# A minibinder for L-2,4-diaminobutyric acid acetyltransferase

The target is L-2,4-diaminobutyric acid acetyltransferase from Sphingomonadaceae.

Target sequence: MPDFSFRNPVAEDAQAIHDLIAACPPLDTNSLYCNLLQCTHFAETCVLAERDGEISGWISGYRLVHDPEAMFVWQVAVHERARGQGLGVAMLNALFQFPAVFDAVRLVTTVTPSNRGSRKMFANFARQQGLDLEIRPCFDRERHLGGAHESEELISIGPLDTASLTF

Starting binder sequence: SEKERIKEEAKKEARKRIKELKKEYREKIKNSGKGESYEYAQEFLKERKEILKAIKEKAEKKLEEVDKQ

Predicted starting complex, target first:
């Protein structure tokens, strides 16, 4: 068993998180200030994975303002040293046990079609818990993203709260 | 069909019970410290699992009785 531990971030984590994201191309980098806000105002809906005193993984996210039953997963970063060990799914499992997230009904996220790693991770999360996964268009390359950024598809996983009730 | 009615009844019961459980635990977490909040969240998840298991078993028994008819 990997000896990863999981926790919410604090402000002092922002620099290490920023560095982790920069080390995980092709993830879009954020400003350090953006990561700092995630580690403060949004800390309770974010998760860090640590091993041997080092940050190995990061998920940022928040409950949707207009649909608070939905937990939006923004970024998932896994350090190269920790890849291939199921850490992404483990972080998602930990995240949905946190007090600010425990009662969410759906996981929602956006993923580009070419990001096969993230798509596989979310599919694995859904499969392990017997959850439905739906995909639909969300943000369009031309209409929303300036013509160069690949379109983002919405992945919706759930319902999380009655998942075991299948027949 | 009768089987679909049994499944719908189970889902309705589950939603009602889970809604009530969520309300209870949101209040407990609101009134607690950080360490207690984590423990309450864990208790909620455990109770939800037990409730859903019981509802599922009850519905499965009814579905089996329909198959015998």
């Amino acid at each position: 068993m990997p000896d990863f531990s999981f926790r919410n971030p604090v402000a002092e984590d922002a620099q290490a998180i920023h560095d982790l994201i920069a080390a995980c191309p092709p993830l879009d980098t954020n400003s350090l200030y953006c990561n700092l806000l995630q580690c403060t105002h949004f800390a309770e809906t974010c998760v860090l994975a640590e091993r041997d005193g080092e940050i190995s993984g990061w998920i940022s996210g928040y409950r949707l303002v207009h649909d608070p039953e939905a937990m939006f997963v923004w970024q998932v970063a896994v350090h190269e040293r920790a890849r291939g060990q199921g850490l992404g799914v483990a972080m998602l499992n930990a995240l949905f046990q946190f007090p600010a997230v425990f009662d969410a009904v759906r996981l929602v996220t956006t993923v580009t079609p070419s990001n096969r790693g993230s798509r596989k991770m979310f599919a694995n999360f859904a499969r392990q818990q017997g959850l439905d996964l739906e995909i639909r268009p969300c943000f369009d390359r031309e209409r929303h993203l300036g013509g160069a950024h690949e379109s983002e598809e919405l992945i919706s996983i759930g319902p999380l709260d009655t998942a075991s009730l299948t027949f | 069909s009768e089987k679909e009615r049994i499944k719908e009844e189970a889902k309705k019961e589950a939603r009602k019970r889970i809604k009530e459980l969520k309300k209870e635990y949101r209040e407990k977490i609101k009134n607690s410290g950080k360490g207690e909040s984590y423990e309450y969240a864990q208790e909620f998840l455990k109770e939800r699992k037990e409730i859903l298991k019981a509802i599922k078993e009850k519905a499965e028994k009814k579905l089996e009785e329909v198959d015998k008819q």

All structures and binding outcomes here are computed predictions, not laboratory measurements.

## The target surface from Q97 to D103

Is binding lost with K16A/Y38Q, where the binder's K16, on its first helix, has no steady contact and Y38, on its second, rests against target F98 and P99? No, predicted binding improves, and both substitutions are kept. A16 has no steady contact either, while Q38 touches F98 and hydrogen bonds to the backbone of target Q97. Binder K22 also gains a hydrogen bond to target D103's backbone. These bonds may help, but neither substitution can be credited alone.

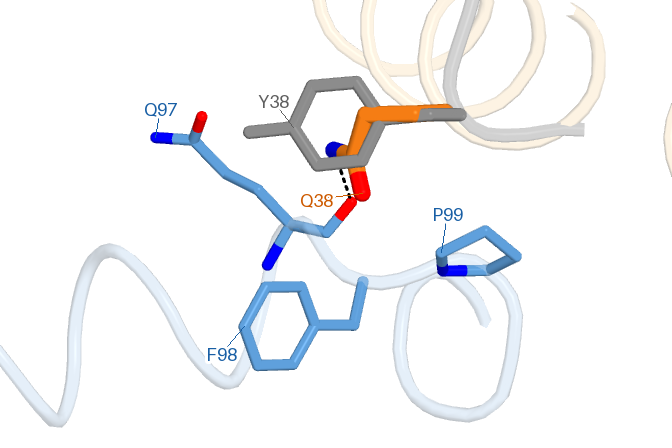
Y38Q beside target Q97, F98 and P99, with the old side chain gray, the new one orange and the target's residues blue. Dashes in these pictures mark polar contacts in a single prediction; only those that persist from model to model count as bonds in the text.

Binder K7 touches target F167, and R26 forms a salt bridge with target D103. Is K7Y/R26N better, worse or the same as the best design so far? Much worse, by prediction. Y7 still meets F167, but N26 offers D103 only a hydrogen bond. Losing the charge pair is a plausible cause, though the tyrosine may contribute.

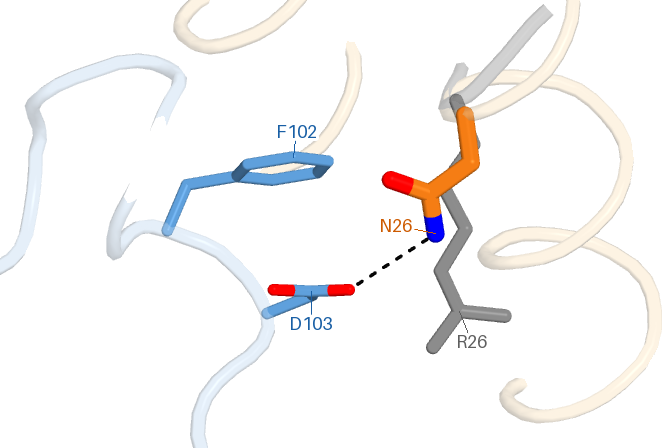
R26N with target F102 and D103.

Would S37A, changing a second-helix serine that lies against target P99, hurt how the binder sticks? No, it should help, and it joins the best design so far. A37 touches the same proline, so the contacts do not explain the gain.

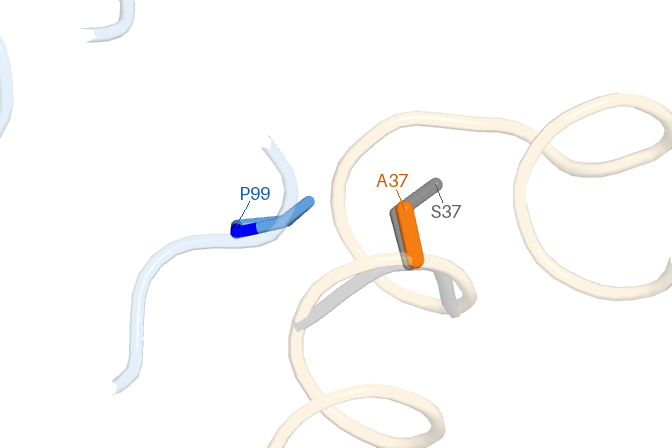
S37A with target P99.

What is the expected affinity change for L45V, where the binder's leucine leans on target Q97? An increase, and V45 is carried forward. Valine keeps that contact, while binder K11 now reaches target T162, R26 reaches F102 and Q42 packs against Q97. Some packing on target P99 and D161 is lost. The shorter side chain may let the helices settle more favorably.

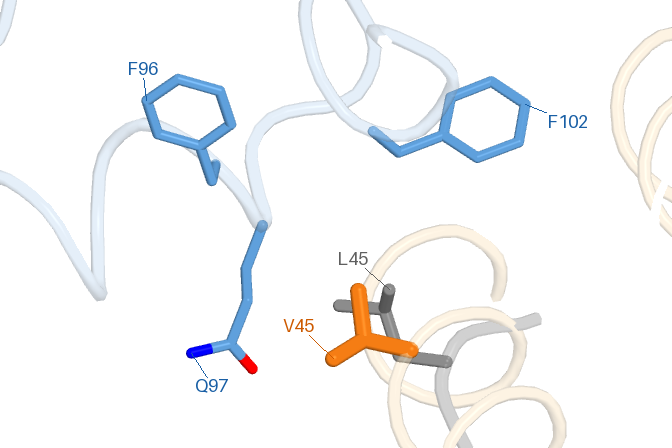
L45V with target F96, Q97 and F102.

## The target's C-terminal tail

Binder A14 only grazes target D161, T162 and L165, while L63 sits against F167. Would A14F/L63M strengthen the grip? No, the modelled grip is far weaker. F14 presses on target D161, T162 and A163, and M63 stays on F167, but binder A10, K11 and R26 each lose packing. The large ring may displace the tail, although the methionine cannot be ruled out.

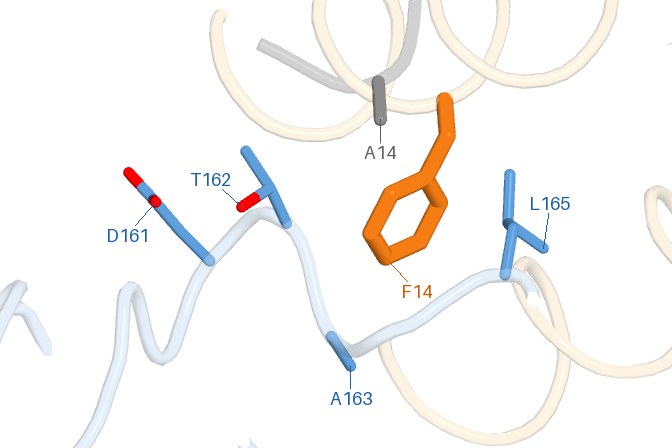
A14F with target D161, T162, A163 and L165.

What is the expected outcome of K22Y, given that this binder lysine forms a salt bridge with target D161, touches D103 and hydrogen bonds to its backbone? Probably greatly diminished binding. Y22 lies against both aspartates but makes neither bond, and binder K11 loses its hold on the tail. A neutral ring seems a poor replacement for a positive charge between acidic residues.

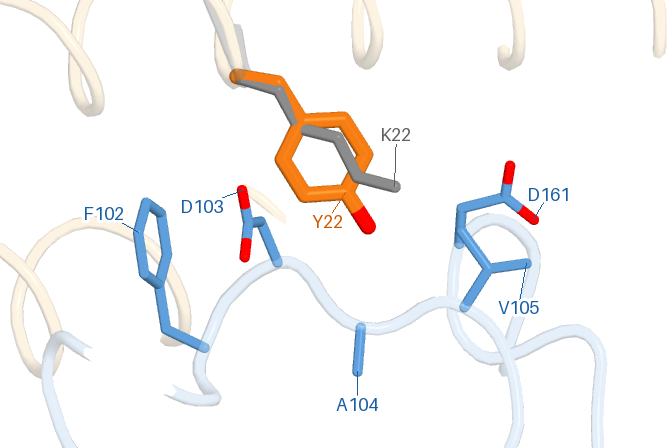
K22Y among target F102, D103, A104, V105 and D161.

Is binding lost with A59L, which enlarges a binder residue touching target F167? No, predicted binding is preserved, and without a gain A59 stays. L59 merely brushes target L165, and binder A10 and E60 also leave F167. The tip of the tail can apparently shift at little cost.

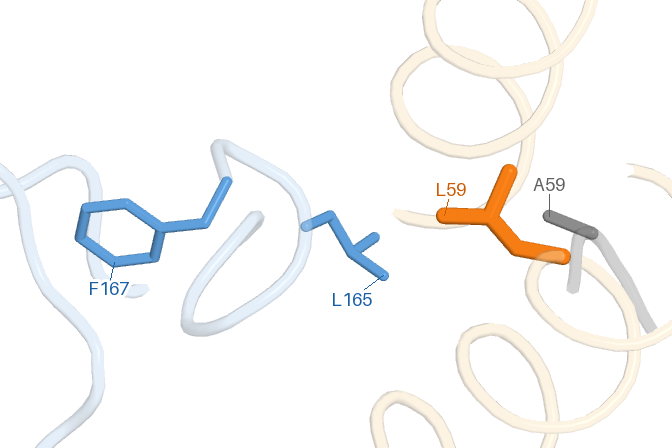
A59L with target L165 and F167.

Binder L52 nestles against target D161, T162, A163 and L165. How does L52M compare with the best design so far? It is predicted to be far worse. Methionine touches the same residues, but binder A10 and K11 lose tail contacts and R48 loses its salt bridge to D161. Leucine's branched shape may seat the tail better than a longer, flexible chain does.

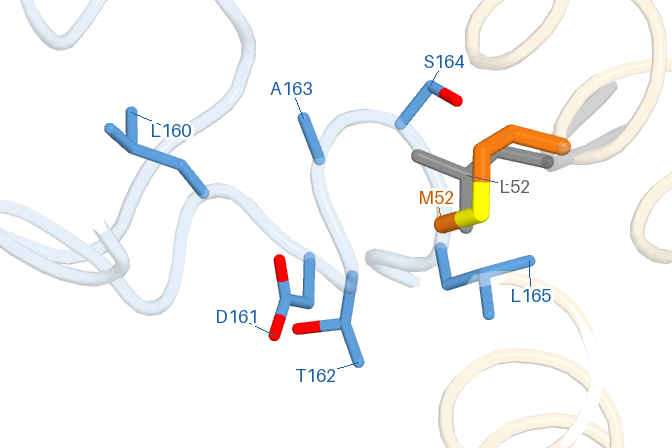
L52M along target L160 to L165.

Would I18L, at a first-helix position resting on target D161, hurt binding? No, it likely has no real effect, and I18 is retained. Leucine makes the same contact, suggesting that either hydrophobic shape fits. Binder K22's hydrogen bond to target D103 and R48's salt bridge both disappear, so neither seems indispensable.

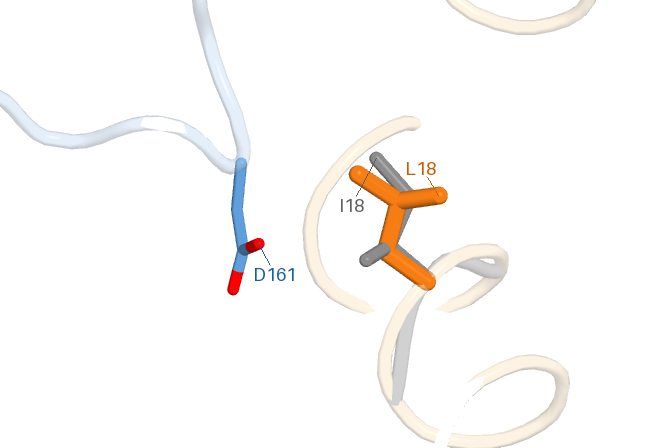
I18L with target D161.

What affinity change is expected for A10T/R48M, where binder A10 touches target F167 and R48 pairs with D161? A large decrease. T10 keeps its contact, and M48 lies against D161 without a charge to offer. Binder K11 leaves target T162 and L165, and L52 leaves D161, despite new tail contacts elsewhere. Removing a positive charge may be costly here, but the threonine's share is unknown.

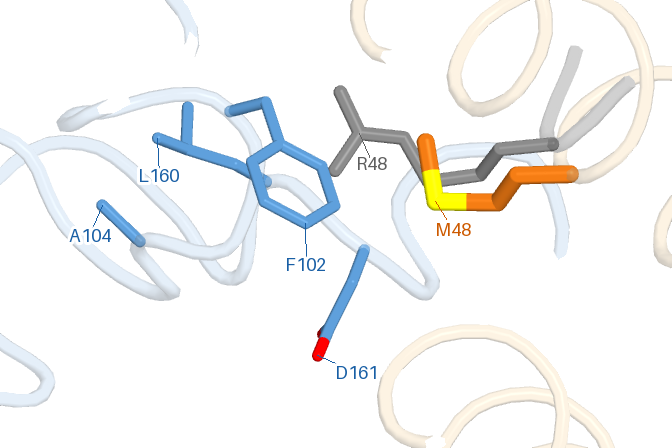
R48M with target F102, A104, L160 and D161.

## The F102 patch, D161 and the interface edges

Would F44I/R48Q tighten the grip, replacing the binder's ring against target F102 and its salt bridge to D161? No, predicted binding falls sharply. The mutant cannot be placed on the target with confidence, so its contacts are unknown. Loss of the aromatic packing, the charge or both could be responsible.

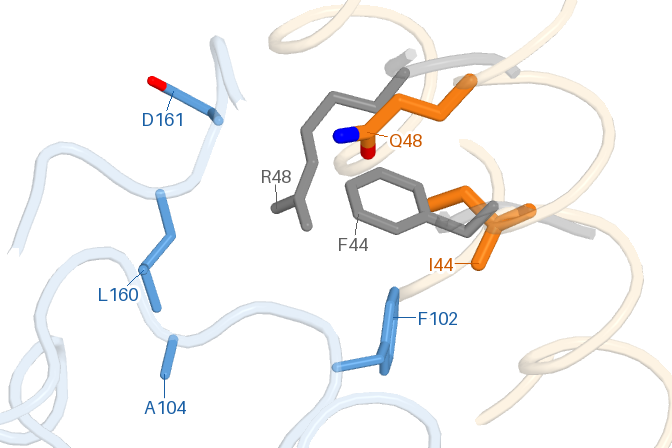
F44I/R48Q with target F102, A104, L160 and D161.

What binding outcome is expected from A37D, where the binder's alanine touches target P99? Probably no change, so A37 remains. Aspartate also rests on the proline. Since a charged residue does as well as alanine, the earlier gain over serine is unlikely to reflect simply a less polar surface.

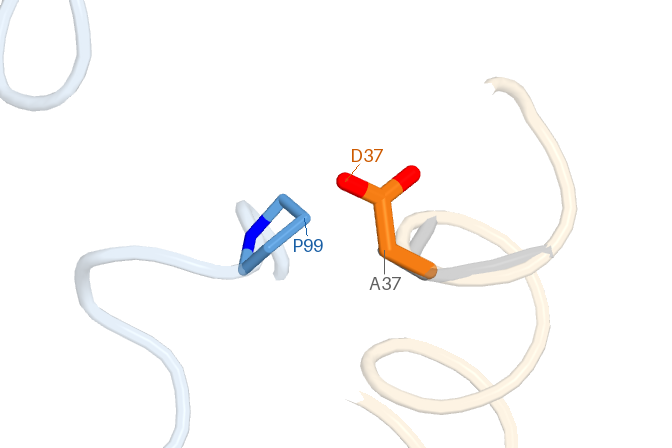
A37D with target P99.

Is binding lost when K7A shortens the binder lysine lying against target F167? No, it is predicted to hold steady, and the substitution is not kept. A7 still touches F167, and binder K56 now does too. Lysine's length and charge seem unnecessary here, though that does not show whether the earlier tyrosine was harmless.

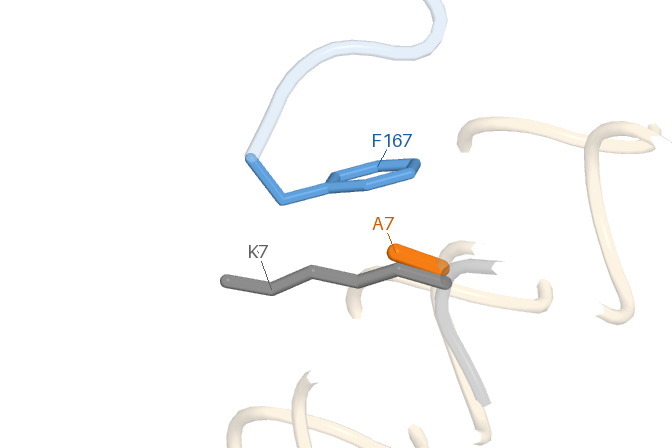
K7A with target F167.

Is I18E, which changes the binder isoleucine resting on target D161, better, worse or the same as the best design so far? Far worse, in the prediction. E18 hydrogen bonds to both the side chain and backbone of target T162, but brings a negative charge close to D161, and binder K11 loses its tail contacts. Repulsion probably outweighs the new bonds, consistent with neutral leucine being tolerated.

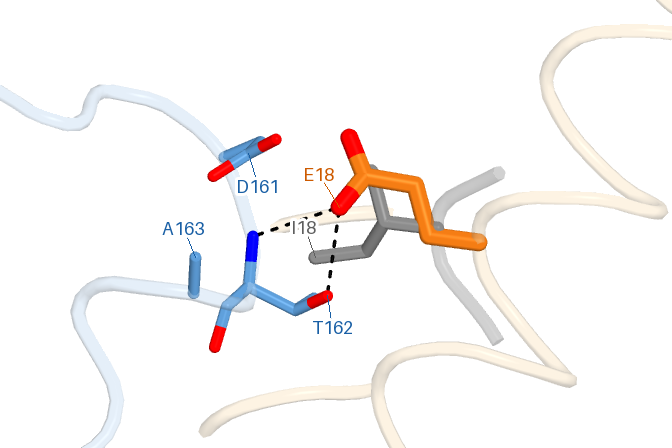
I18E with target D161, T162 and A163.

Would Q38K hurt, given that the binder's glutamine hydrogen bonds to target Q97's backbone? No real effect is predicted, and Q38 stays. K38 lacks that bond and lies against target F98 instead. Either the packing compensates or the bond contributes little.

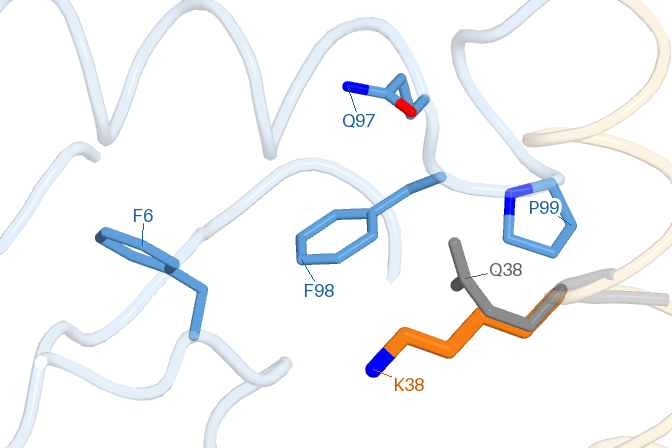
Q38K with target F6, Q97, F98 and P99.

What is the expected affinity change for Q42E, where the binder's glutamine sits against target Q97? None to speak of, so Q42 is retained. The similarly shaped glutamate keeps the contact, and its charge is probably tolerated because this partner is neutral.

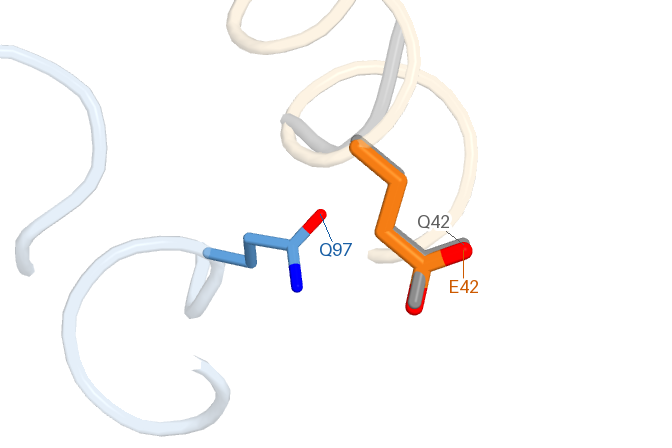
Q42E with target Q97.

## What the target wants

The best design overall carries K16A/S37A/Y38Q/L45V. It is predicted to bind far better than the starting design, with a confidently modelled interface.

Final binder sequence: SEKERIKEEAKKEARARIKELKKEYREKIKNSGKGEAQEYAQEFVKERKEILKAIKEKAEKKLEEVDKQ

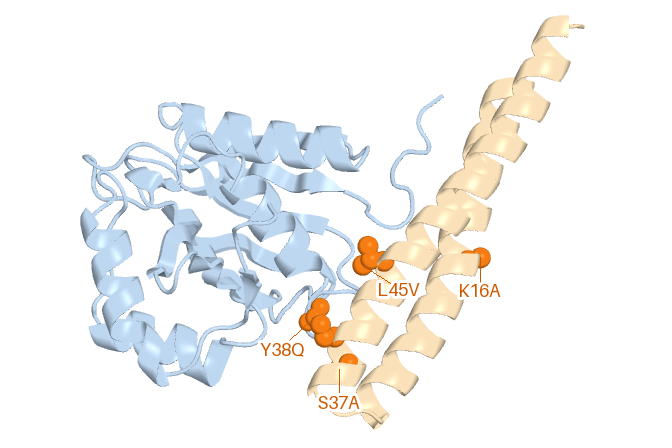
The whole final complex, with the target pale blue, the binder pale orange and side chains that differ from the start as orange spheres.

The predictions favor positive charge facing the target's aspartates: binder K22 and R48 at D161, and R26 at D103. The evidence is clearest for K22, since the other two were changed only in double mutants. Binder position 18, also beside D161, suits isoleucine or leucine.

Packing carries much of the remaining modelled interface. Binder Y25, R26, I29, A41 and F44 surround target F102, while K11, L52, I55 and K56 hold the tail. Leucine is strongly preferred to methionine at binder position 52, valine to leucine at 45, and alanine or aspartate to serine at 37. Binder positions 7, 38, 42 and 59 each accept an alternative with little predicted change.

The predictions argue against an acid next to target D161, against removing the binder's positive charges there and, less certainly, against bulk at binder position 14. New contacts alone are a poor guide, as several mutants gain them while their predicted binding falls steeply.